# Redesigning a minibinder against a pseudouridine synthase, one substitution at a time

The target is ribosomal large subunit pseudouridine synthase C from Roseimaritima multifibrata.

Target sequence: MTDSPLPILHEDPHFLVINKPAGLFSQAAKGILAVEPLLKQQLRNRDSLAKDPFLGLPHRLDQWTSGLLLVAKSKLALRQFGGQFQSRKVTKTYLALLSGTLAEGTHVWEDRLRKVEGQPRSEVVPFDSDEGQLAKLEIRRLAVENGLTLARIELFTGRMHQIRVQASRRGLPVAGDVTYCKNVPAEVSESDRGSRQGHALHAWELGFRHPKTAVPLQFSAEPPVDWNKKFGPLMQAWEKAT

Starting binder, our first reference: MKEFIFRVHADRNGNPFGEDFRRQMRENLRRLREALRSGEITEEEFEAFLEILRIRLDQYERYLRRQ

Structure prediction before any mutation:
């Protein structure tokens, strides 16, 4: 776990936006380190508060997903943000490193997903099934190098592990995803399957309206610097193309 | 017709107060003034965005003092 304060991109009376590090849960049971309790402690110490401040999460990121996380500082703001997520007024984009080559162009991925009972994972069910919930995203290739694809993803829904499940279903698992890489042949590199550091998925852009004034805001954060170390040629290819 | 959007960017270290901070804030202010002049936003909206800019500048000053 990190000793460093969580990076806060913006804070006002109603909300915060942070850049969550990979490896940290957004919210977890007592005794497990997560953004919510760590951020409460950080704010309490910074502001010399007598008790923990209220913080609410209108959305979550997976443990090993890095990037932008919106945090409400009041129950009213939490409810207002909940409304924005439900009405699809929030824009969420991700960067993903996929194992394999995604074809050029813009693709729409639609599946029905359900949670696997008793396990921390989701699965695709038949599209015409009465079970599961619709999962939809748009994806396009930003760069390809050495059998890896850097992709931009816009989410239209937010189902558990959505990007990871939908990518694995298509033979393009997120690099480092040990939960959903069973469809990848055993001879695939250990760097793609056995990494303890988890999957290369980053919440890149987040757009929403201020909970009080309704003015539109957009936040962005570059992917972690260790992507440049682990996936240097791919990241360089993207930089040259842009 | 484009809607004005207030933008905040964090560099690869997650730092929203990187080398481009002042340029980003100047660009936000320039675009904000233009949006008001053209009628794209109301005076009430303009004041709401200015408050966000002020909050950002205060955060930046605190960040610099801690360096």
């Amino acid at each position: 776990m990190t000793d460093s304060p969580l990076p806060i991109l913006h804070e006002d009376p109603h909300f915060l936006v942070i850049n969550k590090p990979a490896g940290l849960f957004s919210q977890a049971a007592k005794g497990i380190l997560a953004v919510e309790p760590l951020l409460k402690q950080q704010l309490r110490n910074r502001d010399s508060l007598a008790k923990d401040p209220f913080l609410g999460l209108p959305h979550r990121l997976d443990q090993w997903t890095s990037g932008l996380l919106l945090v409400a500082k009041s129950k009213l703001a939490l409810r207002q943000f909940g409304g924005q997520f439900q009405s699809r007024k929030v824009t969420k984009t991700y960067l993903a490193l996929l194992s394999g080559t995604l074809a050029e162009g813009t693709h729409v991925w639609e599946d029905r997903l359900r949670k696997v009972e008793g396990q921390p994972r989701s699965e695709v069910v038949p599209f015409d099934s009465d079970e599961g919930q619709l999962a939809k995203l748009e994806i396009r290739r930003l760069a390809v190098e050495n059998g890896l694809t850097l992709a931009r993803i816009e989410l239209f829904t937010g189902r558990m592990h959505q990007i990871r499940v939908q990518a694995s279903r298509r033979g393009l698992p997120v690099a480092g995803d040990v939960t959903y890489c069973k469809n990848v042949p055993a001879e695939v590199s250990e760097s793609d399957r056995g990494s303890r550091q988890g999957h290369a998925l980053h919440a890149w852009e987040l757009g929403f309206r201020h909970p009080k004034t309704a003015v539109p805001l957009q936040f962005s954060a570059e992917p972690p610097v260790d992507w440049n170390k682990k996936f240097g040629p791919l990241m360089q290819a993207w930089e040259k193309a842009t | 017709m484009k809607e004005f959007i207030f933008r905040v960017h964090a560099d690869r270290n997650g730092n929203p107060f990187g080398e481009d901070f002042r340029r980003q804030m100047r660009e936000n202010l320039r675009r904000l003034r233009e949006a008001l002049r053209s009628g794209e936003i109301t005076e009430e909206e303009f004041e709401a965005f200015l408050e966000i800019l002020r909050i950002r500048l205060d955060q930046y000053e605190r960040y610099l003092r801690r360096q």

All the structures here, and every gain, loss or tie in binding, are computed estimates; none has been measured.

## Round 1: R7Y

If we make R7Y, do we lose affinity?

Result: Yes, predicted affinity falls, and by a large margin. The reference stays as it is.

Residue 7 lies in the binder's first strand, where Arg7 hydrogen-bonds to the target's Gln218 and rests against it. Tyr7 turns to the target's Ser220 instead, contacting it and forming a hydrogen bond there. Elsewhere, the binder's Glu3 loses its salt bridge with the target's Arg209 and its contact with Pro216. A likely reason is that a rigid aromatic ring cannot stand in for a long, flexible chain beside Gln218.

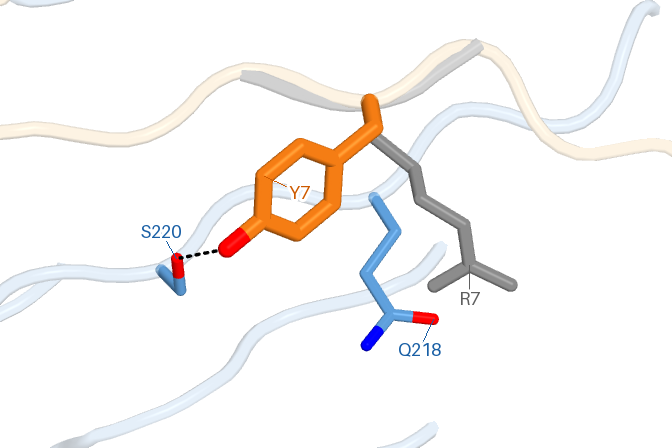
R7Y in close-up, with the old side chain in gray, the new one in orange and target residues Gln218 and Ser220 in blue. Throughout, dashed lines are the polar contacts of just the one model drawn; the text follows the consensus of the predictions, so the two can differ.

## Round 2: R7M

I was wondering whether you might tell me if R7M makes this a weaker binder of the target.

Result: Not weaker, just equivalent, by the prediction. The reference is kept.

Met7 gives up the hydrogen bond but still lies against the target's Gln218. Glu3 loses the same contacts as in the previous round, while the binder's Phe4 picks up the target's Gly207, Pro216 and Leu217. Methionine is uncharged, yet it is long and flexible like arginine, which may be what this position needs most.

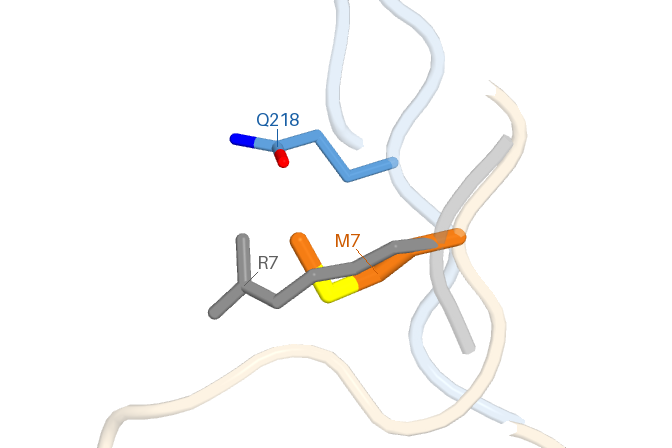
R7M in close-up, with target residue Gln218.

## Round 3: A10L

Would the binder bind better or worse after A10L?

Result: Worse, the model predicts, so the substitution is dropped.

Ala10 is also in the first strand. It touches the target's Leu9 and Ala221, and its backbone pairs with Ser220 and Glu222. Leu10 keeps all of this, so its own contacts do not explain the drop. The plainest inference is size: leucine is much bulkier than alanine, and the space here may be tight.

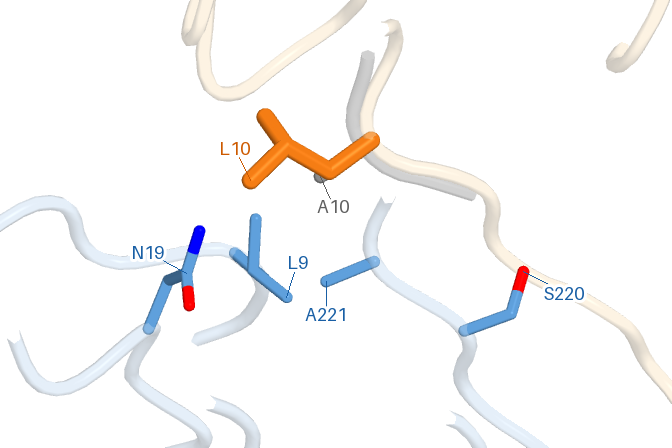
A10L in close-up, with target residues Leu9, Asn19, Ser220 and Ala221.

## Round 4: R56L

Is binding to the target enhanced by the R56L variant?

Result: Yes, enhanced, according to the prediction. Leu56 is carried forward in a new reference.

Residue 56 sits on the binder's second helix. The side chain of Arg56 hydrogen-bonds to the backbone of the target's Leu9 and lies against His10. Leu56 loses the hydrogen bond and keeps His10. Nearby, the binder's Ile55 now reaches His10 too, and its His9 gains Ser220 and Ala221. Perhaps a nonpolar side chain simply suits the face of His10 better than a charged one.

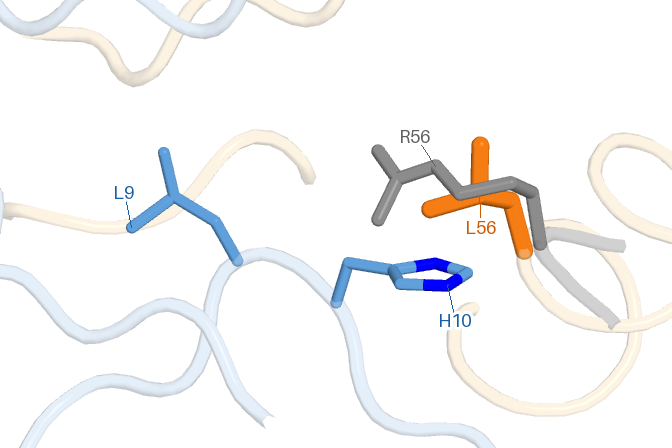
R56L in close-up, with target residues Leu9 and His10.

## Round 5: R26E

Does R26E weaken or strengthen binding to the target?

Result: Neither; predicted binding holds steady, and the reference does not change.

Residue 26 is on the binder's first helix and has no steady contact with the target, either as arginine or as glutamate. The substitution reverses a charge, but apparently too far from the interface to matter much.

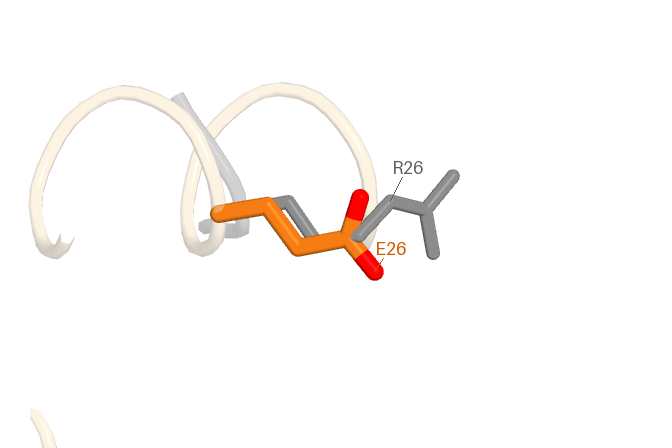
R26E in close-up, where no target residue is near enough to be drawn.

## Round 6: I5V

If we make I5V, do we lose affinity?

Result: No, affinity is predicted to be about the same. Ile5 remains in the reference.

Residue 5 is in the loop leading into the first strand. Ile5 lies over the target's Pro216, Leu217 and Gln218, and Val5 meets the same three. Valine is slightly smaller but just as nonpolar, which probably explains why so little changes.

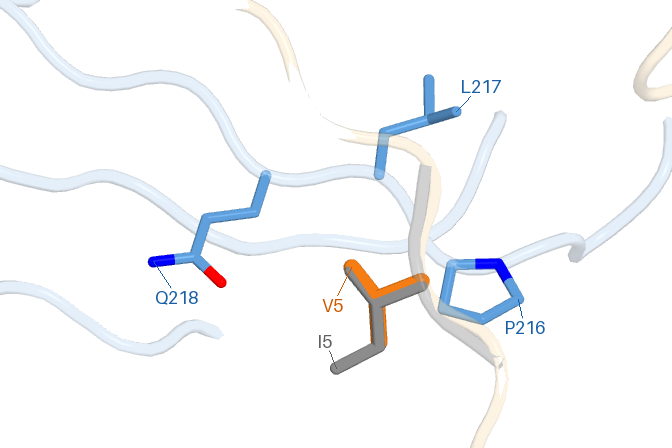
I5V in close-up, with target residues Pro216, Leu217 and Gln218.

## Round 7: I55Q

Could you tell me whether I55Q makes this binder a weaker binder of the target?

Result: Yes, a weaker binder, as modelled. The reference keeps Ile55.

On the second helix, Ile55 contacts the target's His10 and Asp12. Gln55 keeps Asp12 but loses His10. The loop near the first strand shifts as well: Phe4 gains Gly207, Leu217 and Gln218, while Glu3 and Ile5 lose Pro216 and Ile5 also loses Leu217. A polar amide is probably a poor replacement for a greasy side chain beside His10.

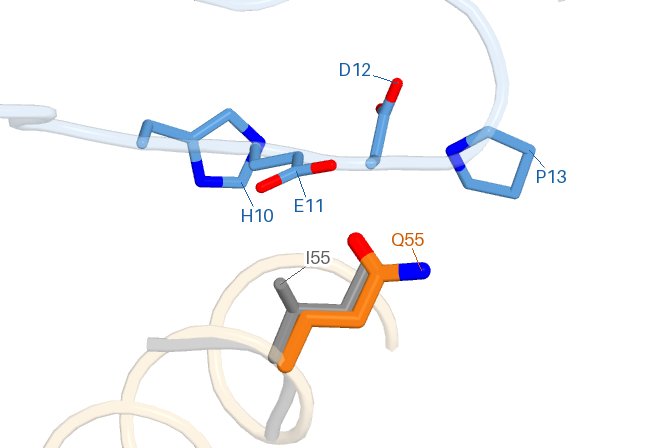
I55Q in close-up, with target residues His10, Glu11, Asp12 and Pro13.

## Round 8: F17Y and I52V

Would the binder bind better or worse after F17Y and I52V, made together?

Result: Much worse, the prediction says, and neither substitution is kept.

Phe17, in a loop, only grazes the target's Ile8 and Leu9, and Tyr17 has no steady contact at all. Ile52, on the second helix, sits against His10, whereas Val52 makes only slight contact with His10 and Leu217. The binder's His9 also loses Ser220. The smaller valine may fill the space less well, but the two changes came as a pair, so we cannot divide the blame.

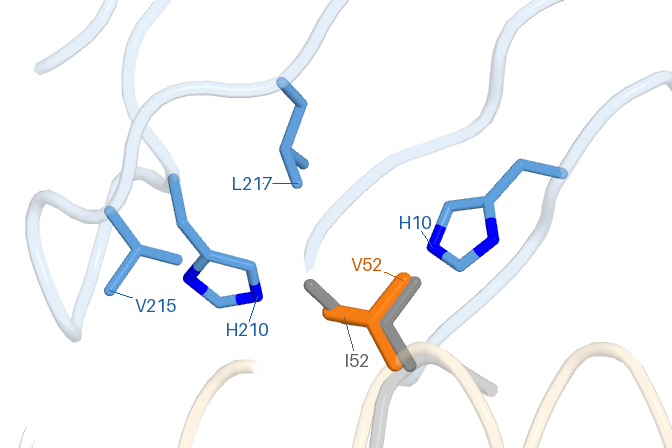
I52V in close-up, with target residues His10, His210, Val215 and Leu217.

## Round 9: Q59H

Is binding to the target enhanced by the Q59H variant?

Result: No, it is predicted to be strongly diminished. Gln59 stays in the reference.

Gln59, further along the second helix, lies against the target's His10. His59 moves to Ile8, touching it and hydrogen-bonding to its backbone. In exchange, contact with His10 disappears both here and at Ile55, Phe49 loses Pro216, and the binder's His9 loses Ser220. The new hydrogen bond apparently does not repay the lost packing.

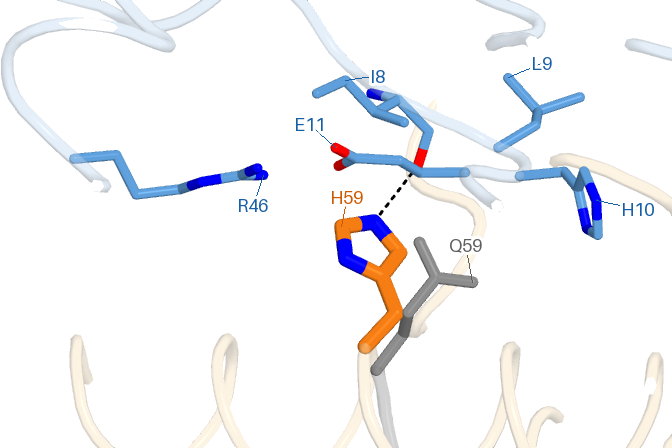
Q59H in close-up, with target residues Ile8, Leu9, His10, Glu11 and Arg46.

## Round 10: Q59L

Does Q59L weaken or strengthen binding to the target?

Result: It strengthens binding, by the prediction. Leu59 joins Leu56 in the new reference.

Leu59 holds on to the target's His10, as Gln59 did. Elsewhere, the backbone of the binder's Gly14 gains a hydrogen bond to Asn19, while Arg12 loses a salt bridge with Glu239. Leucine is nonpolar where glutamine is polar, and that probably suits packing against His10.

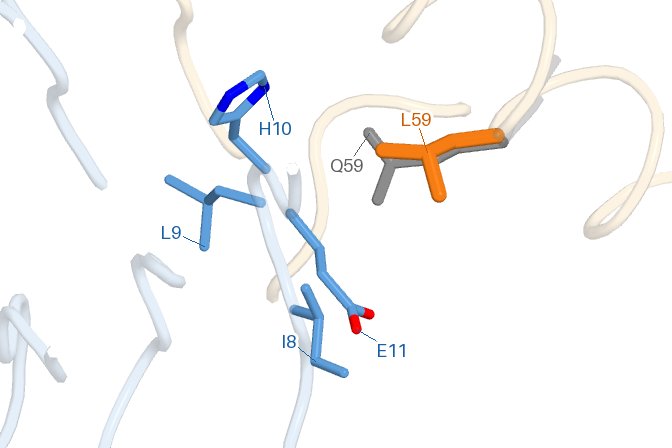
Q59L in close-up, with target residues Ile8, Leu9, His10 and Glu11.

## Round 11: R7S

If we make R7S, do we lose affinity?

Result: Yes, predicted affinity falls. The reference retains Arg7.

Ser7 still touches the target's Gln218 but no longer hydrogen-bonds to it. Losing that bond cannot be the whole story, since R7M lost it too at no predicted cost. Serine's short side chain is a likelier cause. Around it, His9 loses Ser220 and Gly14 loses Asn19, while Arg12 gains Val225 and Ile52 gains His210.

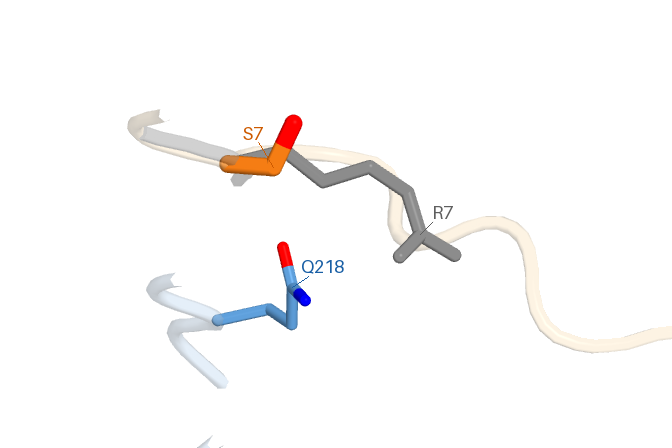
R7S in close-up, with target residue Gln218.

## Round 12: V8I

Might V8I make this binder a weaker binder of the target?

Result: Yes, a much weaker one, the model predicts. Val8 stays.

In the first strand, Val8 touches the target's Phe219 while its backbone pairs with Gln218 and Ser220. Ile8 does all of this too. His9 loses Ser220 and Gly14 loses Asn19, but R7S lost the same pair with a smaller predicted penalty, so the contacts do not account for the size of this drop. Isoleucine's extra bulk is one possible cause.

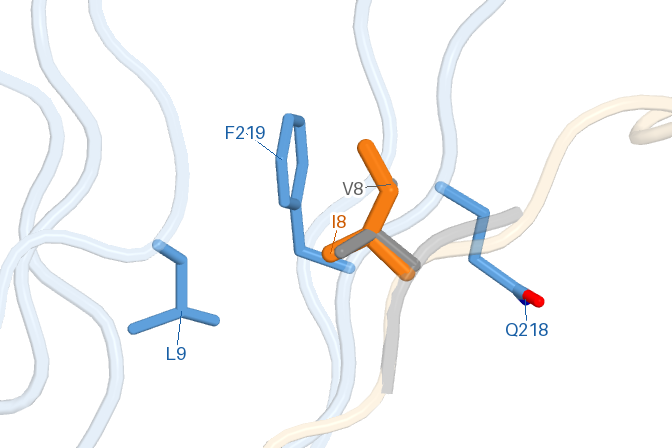
V8I in close-up, with target residues Leu9, Gln218 and Phe219.

## Round 13: A10M

Would the binder bind better or worse after A10M?

Result: Much worse, apparently, as far as the prediction goes. Ala10 remains in the reference.

Met10 preserves the contacts with the target's Leu9 and Ala221 and the backbone pairing with Ser220 and Glu222. The losses are next door: His9 lets go of Ser220 and Ala221, and Gly14 of Asn19. As with A10L, a larger side chain is the likeliest culprit.

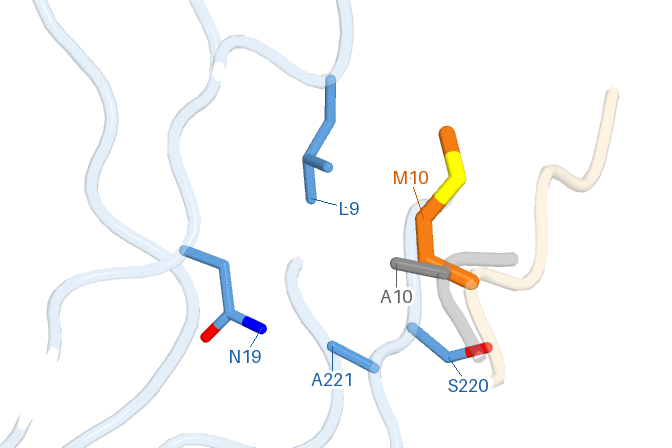
A10M in close-up, with target residues Leu9, Asn19, Ser220 and Ala221.

## Round 14: F6Y

Is binding to the target enhanced by the F6Y variant?

Result: No, it is predicted to be greatly diminished, and the reference keeps Phe6.

Phe6, in the first strand, touches the target's Leu217, and its backbone pairs with Pro216 and Gln218. Tyr6 retains all three. Arg12 even regains its salt bridge with Glu239, though His9 loses Ser220 and Ala221 and Gly14 loses Asn19. Tyrosine adds a polar hydroxyl to the ring, which may be unwelcome near Leu217.

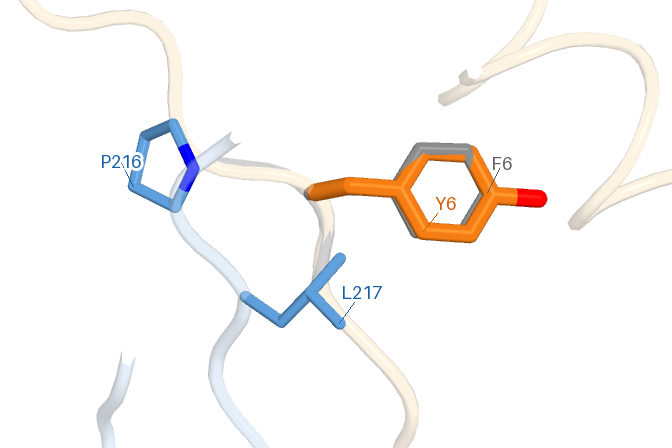
F6Y in close-up, with target residues Pro216 and Leu217.

## Round 15: I5W and R12K

Do I5W and R12K, made together, weaken or strengthen binding to the target?

Result: They strengthen it, by the prediction, and both enter the new reference.

Trp5 contacts only the target's Pro216, where Ile5 also met Leu217 and Gln218. Lys12, in the loop after the first strand, keeps arginine's contact with Glu222 and adds Val225. An aromatic ring against proline is often favorable, and lysine preserves the positive charge near Glu222. Either change, or both, could be responsible.

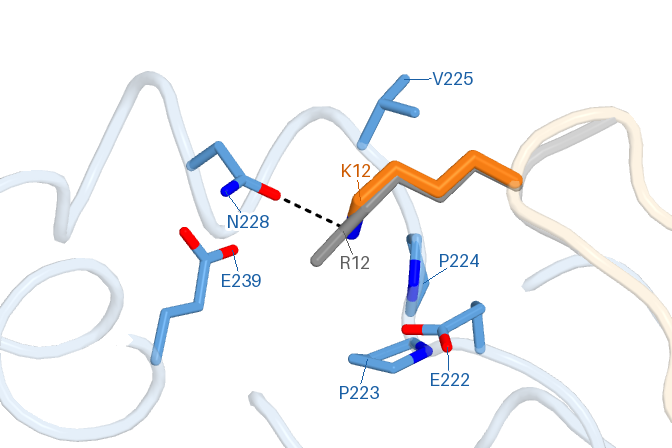
R12K in close-up, with target residues Glu222, Pro223, Pro224, Val225, Asn228 and Glu239.

## Round 16: R7N

If we make R7N, do we lose affinity?

Result: Yes, predicted affinity falls a long way. Arg7 stays.

In this reference Arg7 only brushes the target's Gln218, and Asn7 does the same, so the direct contact explains little. His9 loses Ser220 and Ala221, and Gly14 loses Asn19. Asparagine, like serine, is short, which again may count against it.

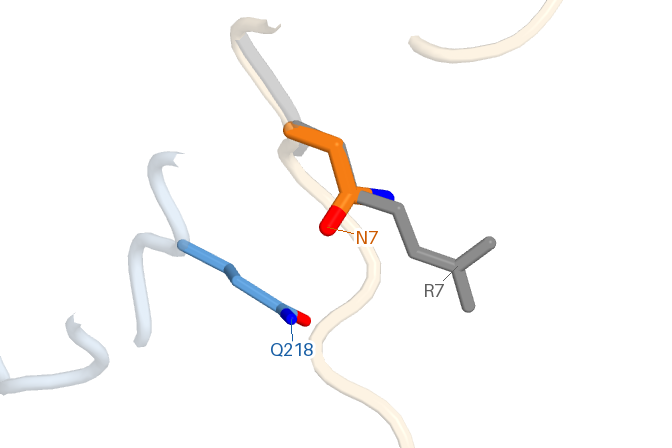
R7N in close-up, with target residue Gln218.

## Round 17: D11E

Can you tell me whether D11E makes this a weaker binder of the target?

Result: Yes, much weaker, according to the prediction. The substitution is not kept.

Asp11, in the loop after the first strand, lightly touches the target's Glu222, and so does Glu11. The charge is the same, and the only listed loss is distant, between the binder's Ala48 and the target's Val215. The contacts do not explain so large a drop; the longer side chain is the one obvious difference.

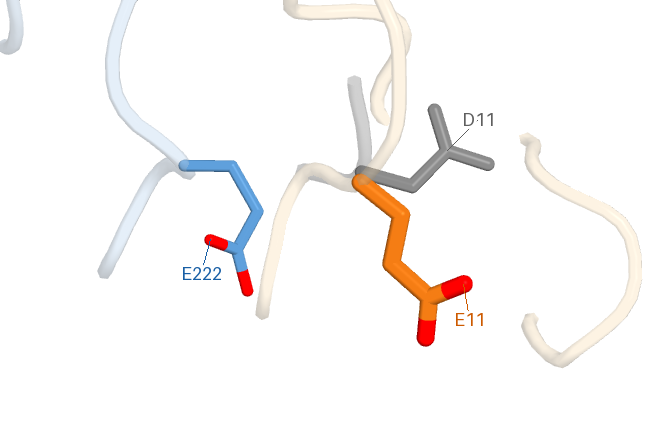
D11E in close-up, with target residue Glu222.

## The final design

The best design overall is the reference from round 15, carrying I5W, R12K, R56L and Q59L. It is predicted to bind far better than the starting binder.

Final binder: MKEFWFRVHADKNGNPFGEDFRRQMRENLRRLREALRSGEITEEEFEAFLEILRILLDLYERYLRRQ

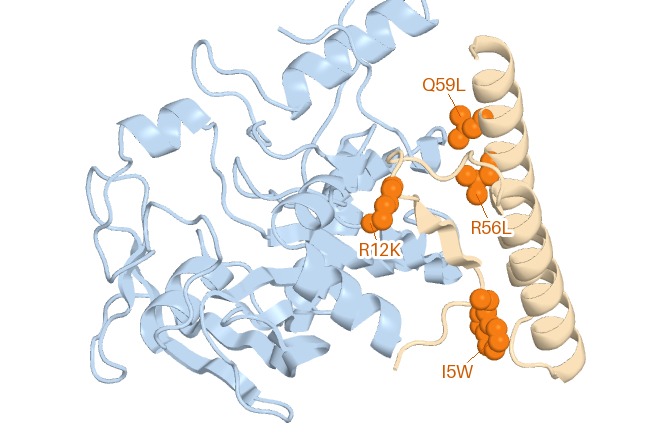
The whole final complex, with the target in pale blue, the binder in pale orange and the side chains that differ from the start as orange spheres.

## What this target wants from a binder

The predictions favor two surfaces working together. The first is a strand, binder residues 6 to 10, whose backbone pairs with the target's stretch from Pro216 to Glu222. Its side chains tolerate little change: Phe at 6, Val at 8 and small Ala at 10 each outscore the alternatives tried. Position 7 appears to want a long, flexible side chain, Arg or Met, rather than Tyr, Ser or Asn.

The second is the helix face over the target's His10. The predictions favor nonpolar side chains here: Leu at 56 and 59, and Ile at 55. Ile at 52 also looks worth keeping, though its only test came alongside F17Y.

In the flanking loops, Trp5 beside Pro216 and Lys12 near Glu222 are favored as a pair, with their separate shares unknown. Asp11 is best left alone, for reasons the contacts do not reveal.

What to avoid, then, is extra bulk in the strand, polar replacements facing His10, and trading packing there for a single new hydrogen bond.